# Editing a minibinder against EutL

The target is the circularly permuted BMC domain of EutL, a bacterial microcompartment shell protein from Escherichia coli.

Target sequence: MPALDLIRPSVTAMRVIASVNADFARELKLPPHIRSLGLISADSDDVTYIAADEATKQAMVEVVYGRSLYAGAAHGPSPTAGEVLIMLGGPNPAEVRAGLDAMIAHIENGAAF

Starting binder: PSRRELLFRRFRELLESLRGLKAVLRRQLEGEDLSIIGGIISVGKFQDFLIKHADDADDRAELIEAFARFIREQFPKNSEKFERIVRGL

Computed backbone of the complex, before any changes:
Amino acid sequence: MPALDLIRPSVTAMRVIASVNADFARELKLPPHIRSLGLISADSDDVTYIAADEATKQAMVEVVYGRSLYAGAAHGPSPTAGEVLIMLGGPNPAEVRAGLDAMIAHIENGAAF
Amino acid sequence: PSRRELLFRRFRELLESLRGLKAVLRRQLEGEDLSIIGGIISVGKFQDFLIKHADDADDRAELIEAFARFIREQFPKNSEKFERIVRGL
């Protein structure tokens, strides 16, 4: 591992769905202009939501799903803030990938433009 | 039907809907991605279910254990984390 993983949040899953299928789009109640999804999960919700906000400024994407799971961090001693899932929606895979790249940069390195 | 019977009927309906969700996700996700992403969505929906419907402490505890088993069965990769989160609800 090339960095201090014990003190950094980490990405736990990442995937680009180039063309979201109709059933999944319906489940997420996606507006019609969203054709691609970027899915990313991480083990710190604060950092990940900040990263998502920055990604919407760097690519033509919007946050179409966000969920944080309680892991005790807000109500007790816990080494992790929890698990979070963000989905970025965009018009095509390129915008979505750009958004995900921006998020990963923020989450893993703490600095992104 | 009693309040408890209605609660557990609604719970079983939730589980069936989550099995359906998993089937939808499997078309475009696989392996660890499926388990992590499906697990987060499923635990989130269960959390919302508990807030909305489960006001009795004994019923809540029973539902939590049943859902922890469901998560272990349906999303086995990384299931220990999700089971821990569920049992902390």
């Amino acid at each position: 591992m090339p960095a201090l993983d014990l003190i950094r949040p980490s990405v736990t899953a990442m995937r680009v769905i180039a063309s979201v299928n109709a059933d999944f789009a319906r489940e997420l109640k996606l507006p019609p202009h969203i054709r691609s999804l970027g899915l990313i999960s991480a083990d710190s919700d604060d950092v990940t939501y900040i990263a998502a906000d920055e990604a919407t400024k760097q690519a033509m994407v919007e946050v179409v799903y966000g969920r944080s799971l309680y892991a005790g961090a807000a109500h007790g001693p816990s080494p992790t803030a929890g698990e979070v899932l963000i989905m970025l929606g965009g018009p095509n895979p390129a915008e979505v990938r750009a958004g995900l790249d921006a998020m990963i940069a923020h989450i893993e390195n703490g600095a992104a433009f | 039907p009693s309040r408890r019977e209605l609660l557990f009927r609604r719970f079983r309906e939730l589980l069936e809907s989550l099995r359906g969700l998993k089937a939808v996700l499997r078309r475009q996700l696989e392996g660890e991605d499926l388990s992590i992403i499906g697990g987060i969505i499923s635990v989130g929906k269960f959390q919302d279910f508990l807030i909305k419907h489960a006001d009795d402490a004994d019923d809540r505890a029973e539902l939590i254990e049943a859902f922890a088993r469901f998560i272990r069965e349906q999303f086995p990769k990384n299931s220990e984390k999700f089971e821990r989160i569920v049992r902390g609800l």

All structures and binding effects here are computed, not measured.

## Trial 1

Problem: Binder loop residue Glu30 only grazes target Arg15, while Gln47 in helix 2 hydrogen-bonds to target Arg67. Are E30D and Q47E together a help, a hindrance, or neither?

Solution: A predicted help, and this becomes the parent sequence. Asp30 and Glu47 form salt bridges with their respective arginines. Charge pairing probably explains the gain, though neither edit is tested alone.

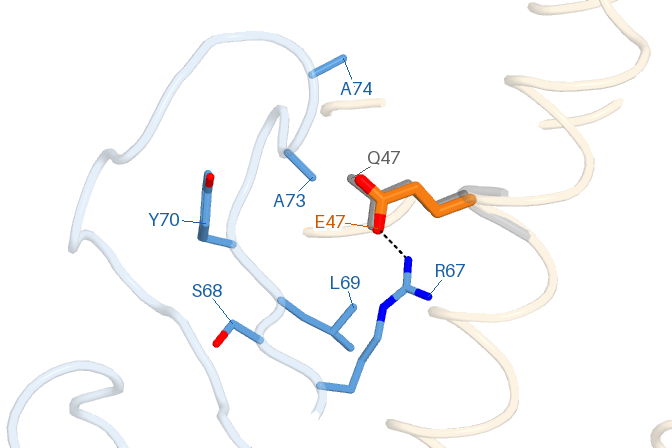
Q47E near target Arg67 and Leu69, with the old side chain gray, the new one orange and target residues blue. These views use one predicted model apiece and draw its polar contacts as dashes; the text follows the consensus of the predictions, so the two can differ.

## Trial 2

Problem: Binder Val43 in helix 2 rests on target Leu69, while Phe82 in helix 4 has no steady partner. With V43I and F82Y, would the binder hold more firmly?

Solution: No, less firmly in the prediction, so both are dropped. Ile43 keeps its contact and Tyr82 hydrogen-bonds to target Glu83, but salt bridges to target Asp23 and Arg15 are lost. The added bulk may shift the binder.

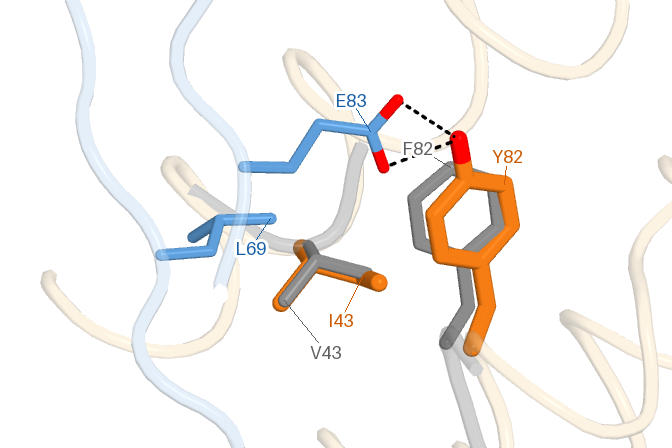
V43I and F82Y with target Leu69 and Glu83.

## Trial 3

Problem: Binder Ile85 in helix 4 lies against target Leu69 and Tyr70. How would I85L change engagement?

Solution: Predicted engagement is about unchanged, and the parent sequence stays. Leucine touches target Leu69 and Ala71, suggesting that this hydrophobic patch accepts either shape.

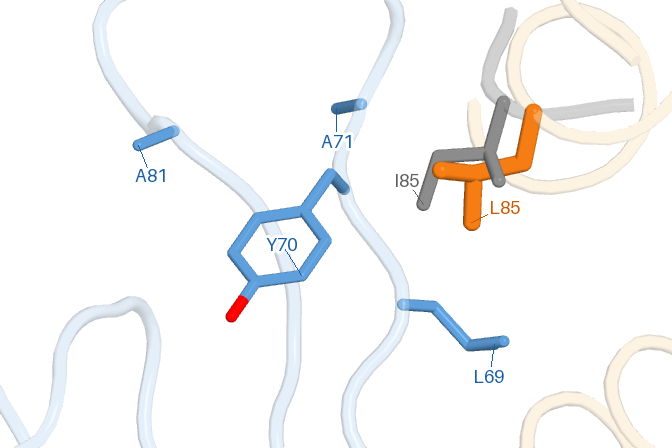
I85L with target Leu69, Tyr70 and Ala71.

## Trial 4

Problem: In binder helix 1, Val24 touches target Asp23 and Phe24. Nearby Gln28 nestles against target Ile17, Val20 and Asn21, hydrogen-bonding to the backbone of Ser19 and Asn21. Is V24L with Q28T worth pursuing?

Solution: No, it is predicted to bind far worse. Leu24 loses target Phe24, and Thr28 keeps only target Ile17. Threonine is probably too short to reach the backbone, though the leucine may share the blame.

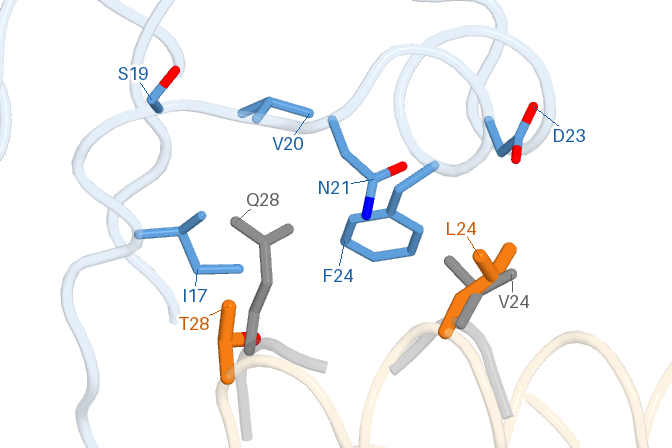
Q28T and V24L with target Ile17, Ser19, Asn21 and Phe24.

## Trial 5

Problem: Binder Gly44 in helix 2 hydrogen-bonds through its backbone to target Arg67, and Ile85 meets target Leu69 and Tyr70. Does G44Y with I85L bind worse than the parent sequence?

Solution: Yes, far worse by prediction. Tyr44 contacts target Arg67, Ser68 and Leu69, and Leu85 adds target Ala71, but binder Ile37, Ile40 and Ile41 each lose a contact. Since I85L alone is neutral, the likely cause is tyrosine wedging helix 2 out of place.

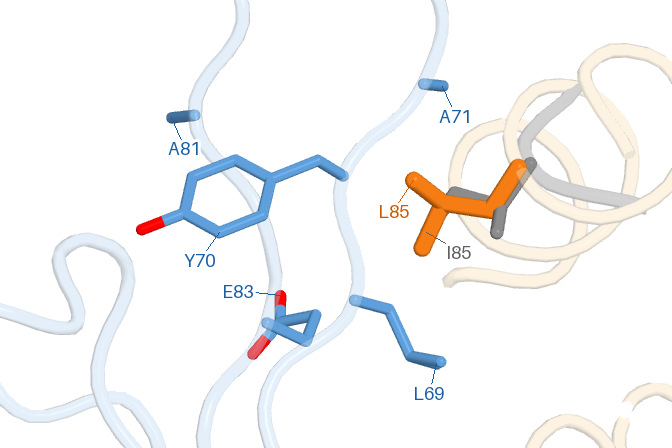
I85L with target Leu69, Tyr70, Ala71 and Glu83.

## Trial 6

Problem: Binder Val24 touches target Asp23 and Phe24, Arg26 in helix 1 has no steady partner, and Gly44 bonds to target Arg67. What is your verdict on V24I, R26A and G44A together?

Solution: A predicted help, and all three enter the parent sequence. Ile24 keeps the same partners, Ala26 has none, and Ala44 retains the backbone bond while also pressing against target Arg67. A snugger fit and alanine's preference for helices may contribute, but the credit cannot be divided.

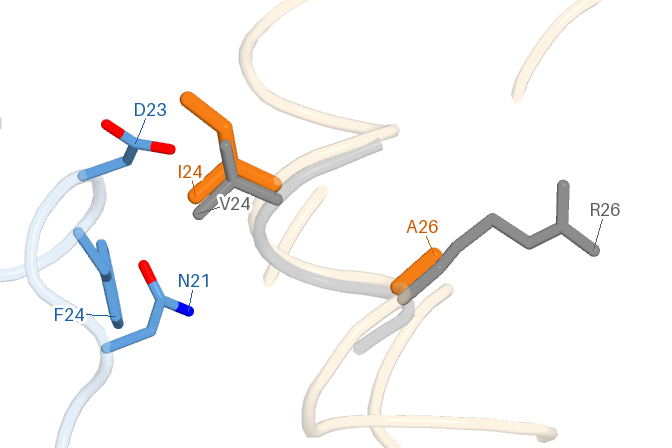
V24I and R26A with target Asn21, Asp23 and Phe24.

## Trial 7

Problem: Binder Leu25 in helix 1 sits on target Phe24, Ala44 on target Arg67, and Ile85 on target Leu69 and Ala71. Would L25V, A44N and I85L give a firmer hold?

Solution: No, the predicted hold is far weaker. The binder cannot be placed reliably, so contacts offer no explanation. Valine may fall short of its partner, or asparagine may crowd helix 2.

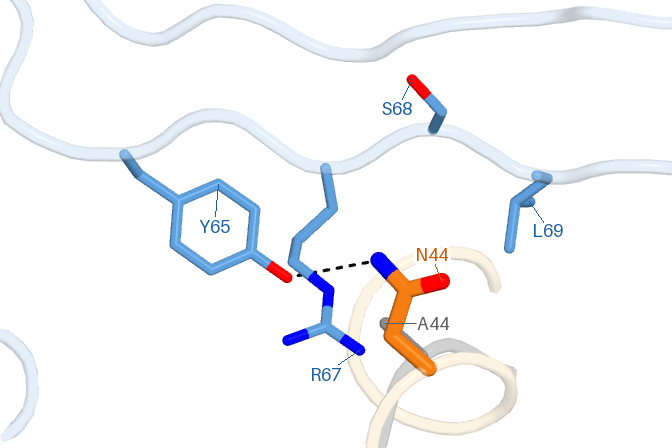
A44N with target Tyr65, Arg67, Ser68 and Leu69.

## Trial 8

Problem: Binder Arg84 in helix 4 just brushes target Ala71. How would R84V change engagement?

Solution: Computed engagement is much the same, and the edit is not kept. Valine only skims target Ala71 and Ser78, so this position seems peripheral.

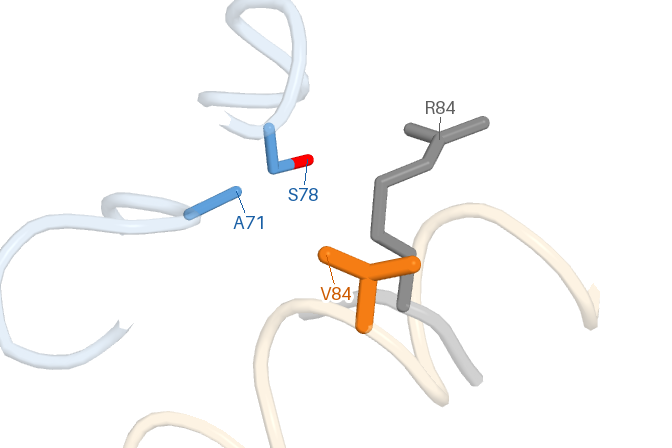
R84V with target Ala71 and Ser78.

## Trial 9

Problem: Binder Asp33 in helix 2 forms a salt bridge with target Arg15. Is D33A worth pursuing?

Solution: Yes, it is predicted to bind slightly better and joins the parent sequence. Ala33 rests against target Arg15, and binder Lys81 gains a hydrogen bond to the backbone of target Gly82. With binder Asp30 already pairing with that arginine, a second acid may be dispensable.

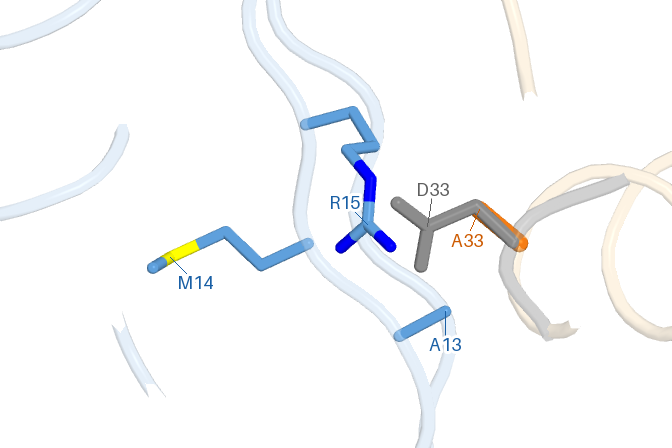
D33A with target Ala13, Met14 and Arg15.

## Trial 10

Problem: Binder Ala23 in helix 1 makes no lasting target contact. Does A23K bind worse than the parent sequence?

Solution: No, it is predicted to be equivalent, and is not kept. Despite some contact changes elsewhere, the lysine finds no partner and probably faces solvent.

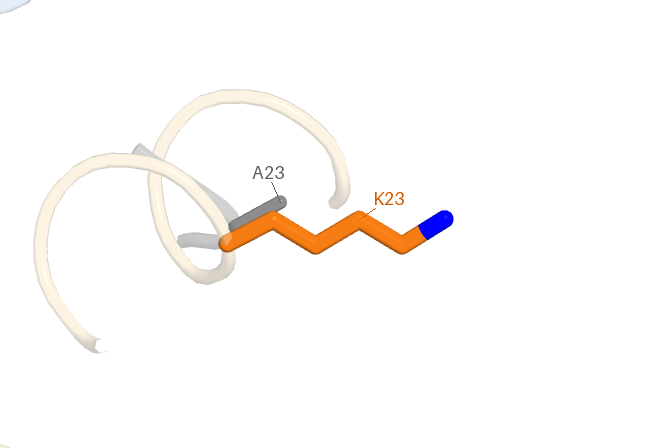
A23K, with no target residue close enough to draw.

## Trial 11

Problem: Binder Ile85 now touches target Leu69, Tyr70 and Ala71. In this parent sequence, is I85L a help, a hindrance, or neither?

Solution: Neither, by prediction, so isoleucine stays. Leucine covers the same residues, again suggesting that hydrophobic character matters more here than branching.

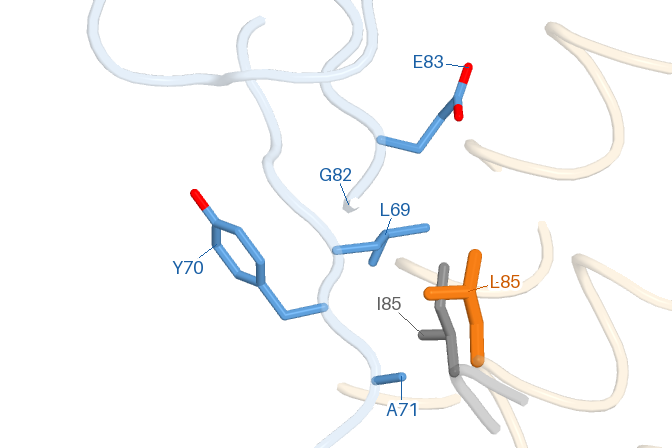
I85L with target Leu69, Tyr70, Ala71 and Gly82.

## Trial 12

Problem: In binder helix 1, Ser17 has no steady partner, Leu25 meets target Phe24, and Arg27 touches target Asn21 while pairing with Asp23. Would S17K, L25M and R27E tighten the hold?

Solution: No, the modelled hold is about as firm, and none is kept. Lys17 stays unengaged, Met25 keeps target Phe24, and the new glutamate hydrogen-bonds to target Asn21. The lost salt bridge appears either inessential or compensated.

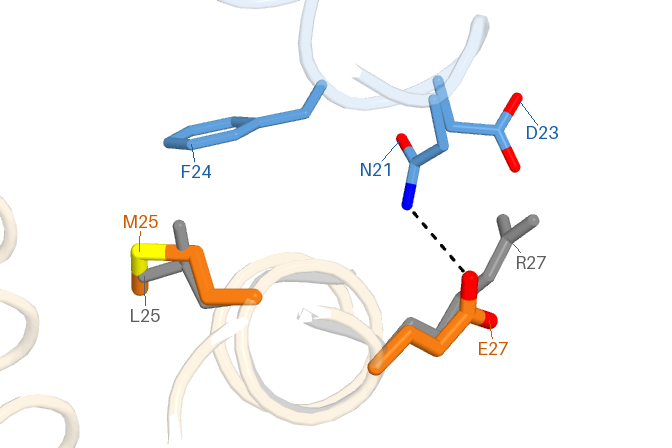
R27E and L25M with target Asn21, Asp23 and Phe24.

## Trial 13

Problem: Binder Glu47 forms a salt bridge with target Arg67. How would E47D change engagement?

Solution: It leaves predicted engagement about unchanged, so glutamate stays. The shorter aspartate still makes the bridge, perhaps because the flexible arginine can meet either acid.

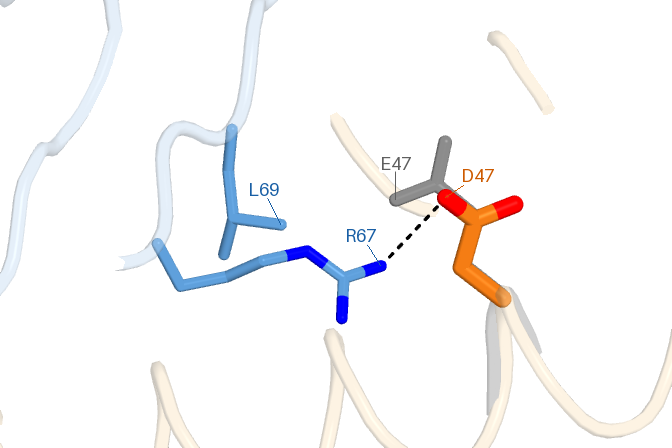
E47D with target Arg67 and Leu69.

## Trial 14

Problem: Binder Ile24 and Leu25 lie against target Phe24, while Gln28 hydrogen-bonds to target Ser19 and Asn21. Is the I24N, L25Y and Q28Y variant worth pursuing?

Solution: No, predicted binding is far worse, and no trustworthy placement emerges. Losing a hydrophobic side chain and adding two large rings plausibly spoils the fit of helix 1, but no single edit can be blamed.

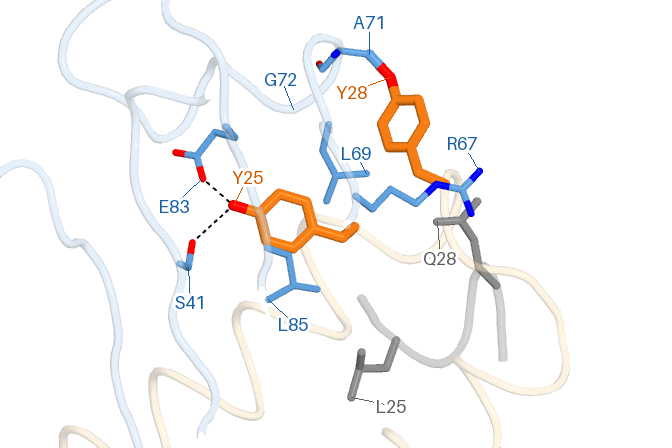
Q28Y and L25Y, with the old binder laid onto the new pose, near target Arg67, Leu69 and Glu83.

## Trial 15

Problem: Binder Ile24 touches target Asp23 and Phe24, Ala33 touches target Arg15, and Ala54 in a binder loop has no steady partner. Do I24V, A33N and A54V make binding worse?

Solution: Yes, slightly worse in the prediction, so they are dropped. Val24 keeps the same partners, while Asn33 trades target Arg15 for a hydrogen bond to the backbone of target Met14. Binder Ile41 also loses target Met87. The new bond may not repay the lost packing, though the responsible edit is unclear.

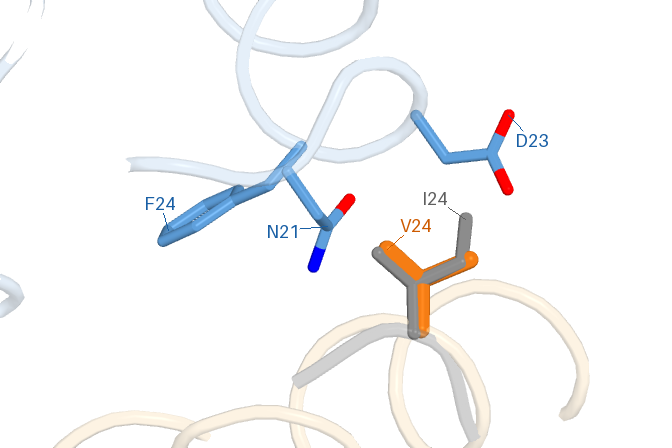
I24V with target Asn21, Asp23 and Phe24.

## Trial 16

Problem: Binder Leu25 meets target Phe24, loop residue Leu29 lies on target Arg15 and Ile17, and Arg84 grazes target Ala71. Do L25I, L29I and R84V help, hinder, or neither?

Solution: Neither, as computed, and the parent sequence stands. Ile25 and Val84 keep their predecessors' contacts, while Ile29 exchanges target Arg15 for Leu39. Similarly sized aliphatic side chains seem interchangeable at positions 25 and 29.

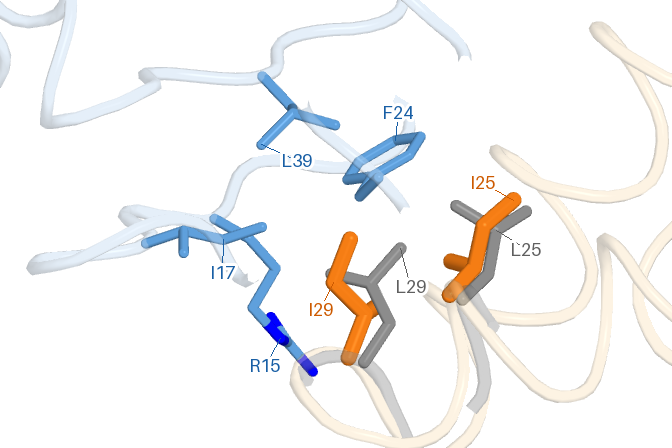
L29I and L25I with target Arg15, Ile17, Phe24 and Leu39.

## Trial 17

Problem: Binder Leu25 rests on target Phe24. With L25F alone, would the binder hold more firmly?

Solution: No, it is predicted to hold less firmly, so leucine stays. Phe25 touches target Phe24 and Glu27, but binder Ile24, Ile37 and Ile41 lose target Phe24, Ala13 and Met87, respectively. The rigid ring probably displaces the surrounding packing.

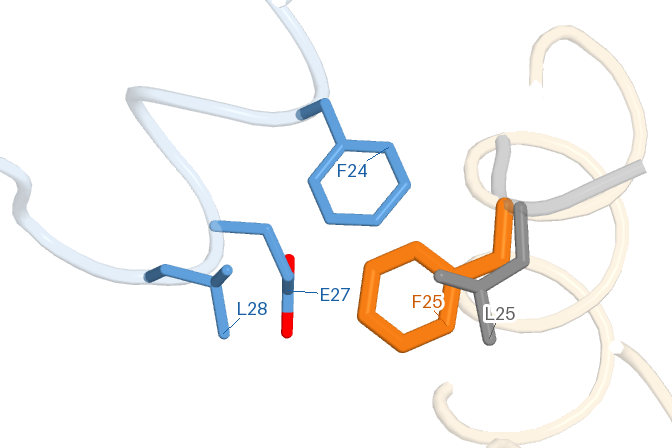
L25F with target Phe24, Glu27 and Leu28.

## What this target wants

The best design comes from trial 9 and carries V24I, R26A, E30D, D33A, G44A and Q47E. It is predicted to bind far better than the start, with a confidently modelled interface.

Final binder: PSRRELLFRRFRELLESLRGLKAILARQLDGEALSIIGGIISVAKFEDFLIKHADDADDRAELIEAFARFIREQFPKNSEKFERIVRGL

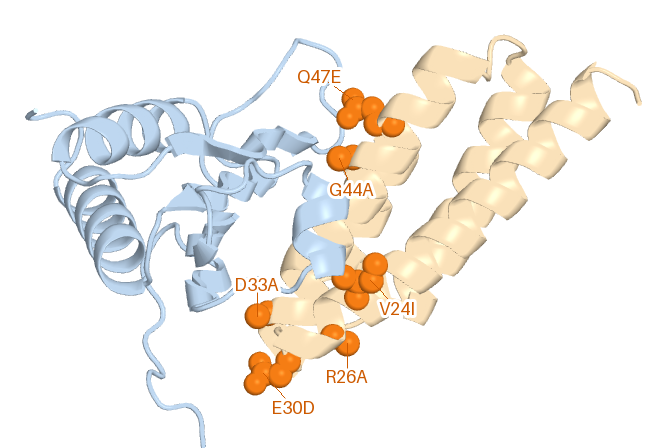
The whole final complex, with the target pale blue, the binder pale orange and side chains that differ from the start as orange spheres.

The predictions favor a hydrophobic helix laid across the target's strands. Binder Ile36, Ile37, Ile40, Ile41 and Val43 cover target Ala13, Leu39, Leu69, Leu85 and Met87, although the isoleucines are never varied. Beside them, binder position 44 does best small, with alanine in the best design.

Around target Phe24, the predictions favor medium-sized hydrophobic residues: isoleucine at binder position 24, and leucine, isoleucine or methionine at 25. Binder Gln28 appears worth keeping for its hydrogen bonds to the target backbone, and position 85 accepts isoleucine or leucine.

Acids at binder positions 30, 47 and 48 complement target Arg15 and Arg67, while alanine suffices at 33. Binder Lys45 and Lys81 pair with target Glu27 and Glu83.

The predictions disfavor aromatic rings at binder position 25, larger residues at 44, replacement of Gln28, and V43I with F82Y, though most of this evidence comes from combined edits. Above all, they warn against bulk that gains a local contact while loosening the rest of the interface.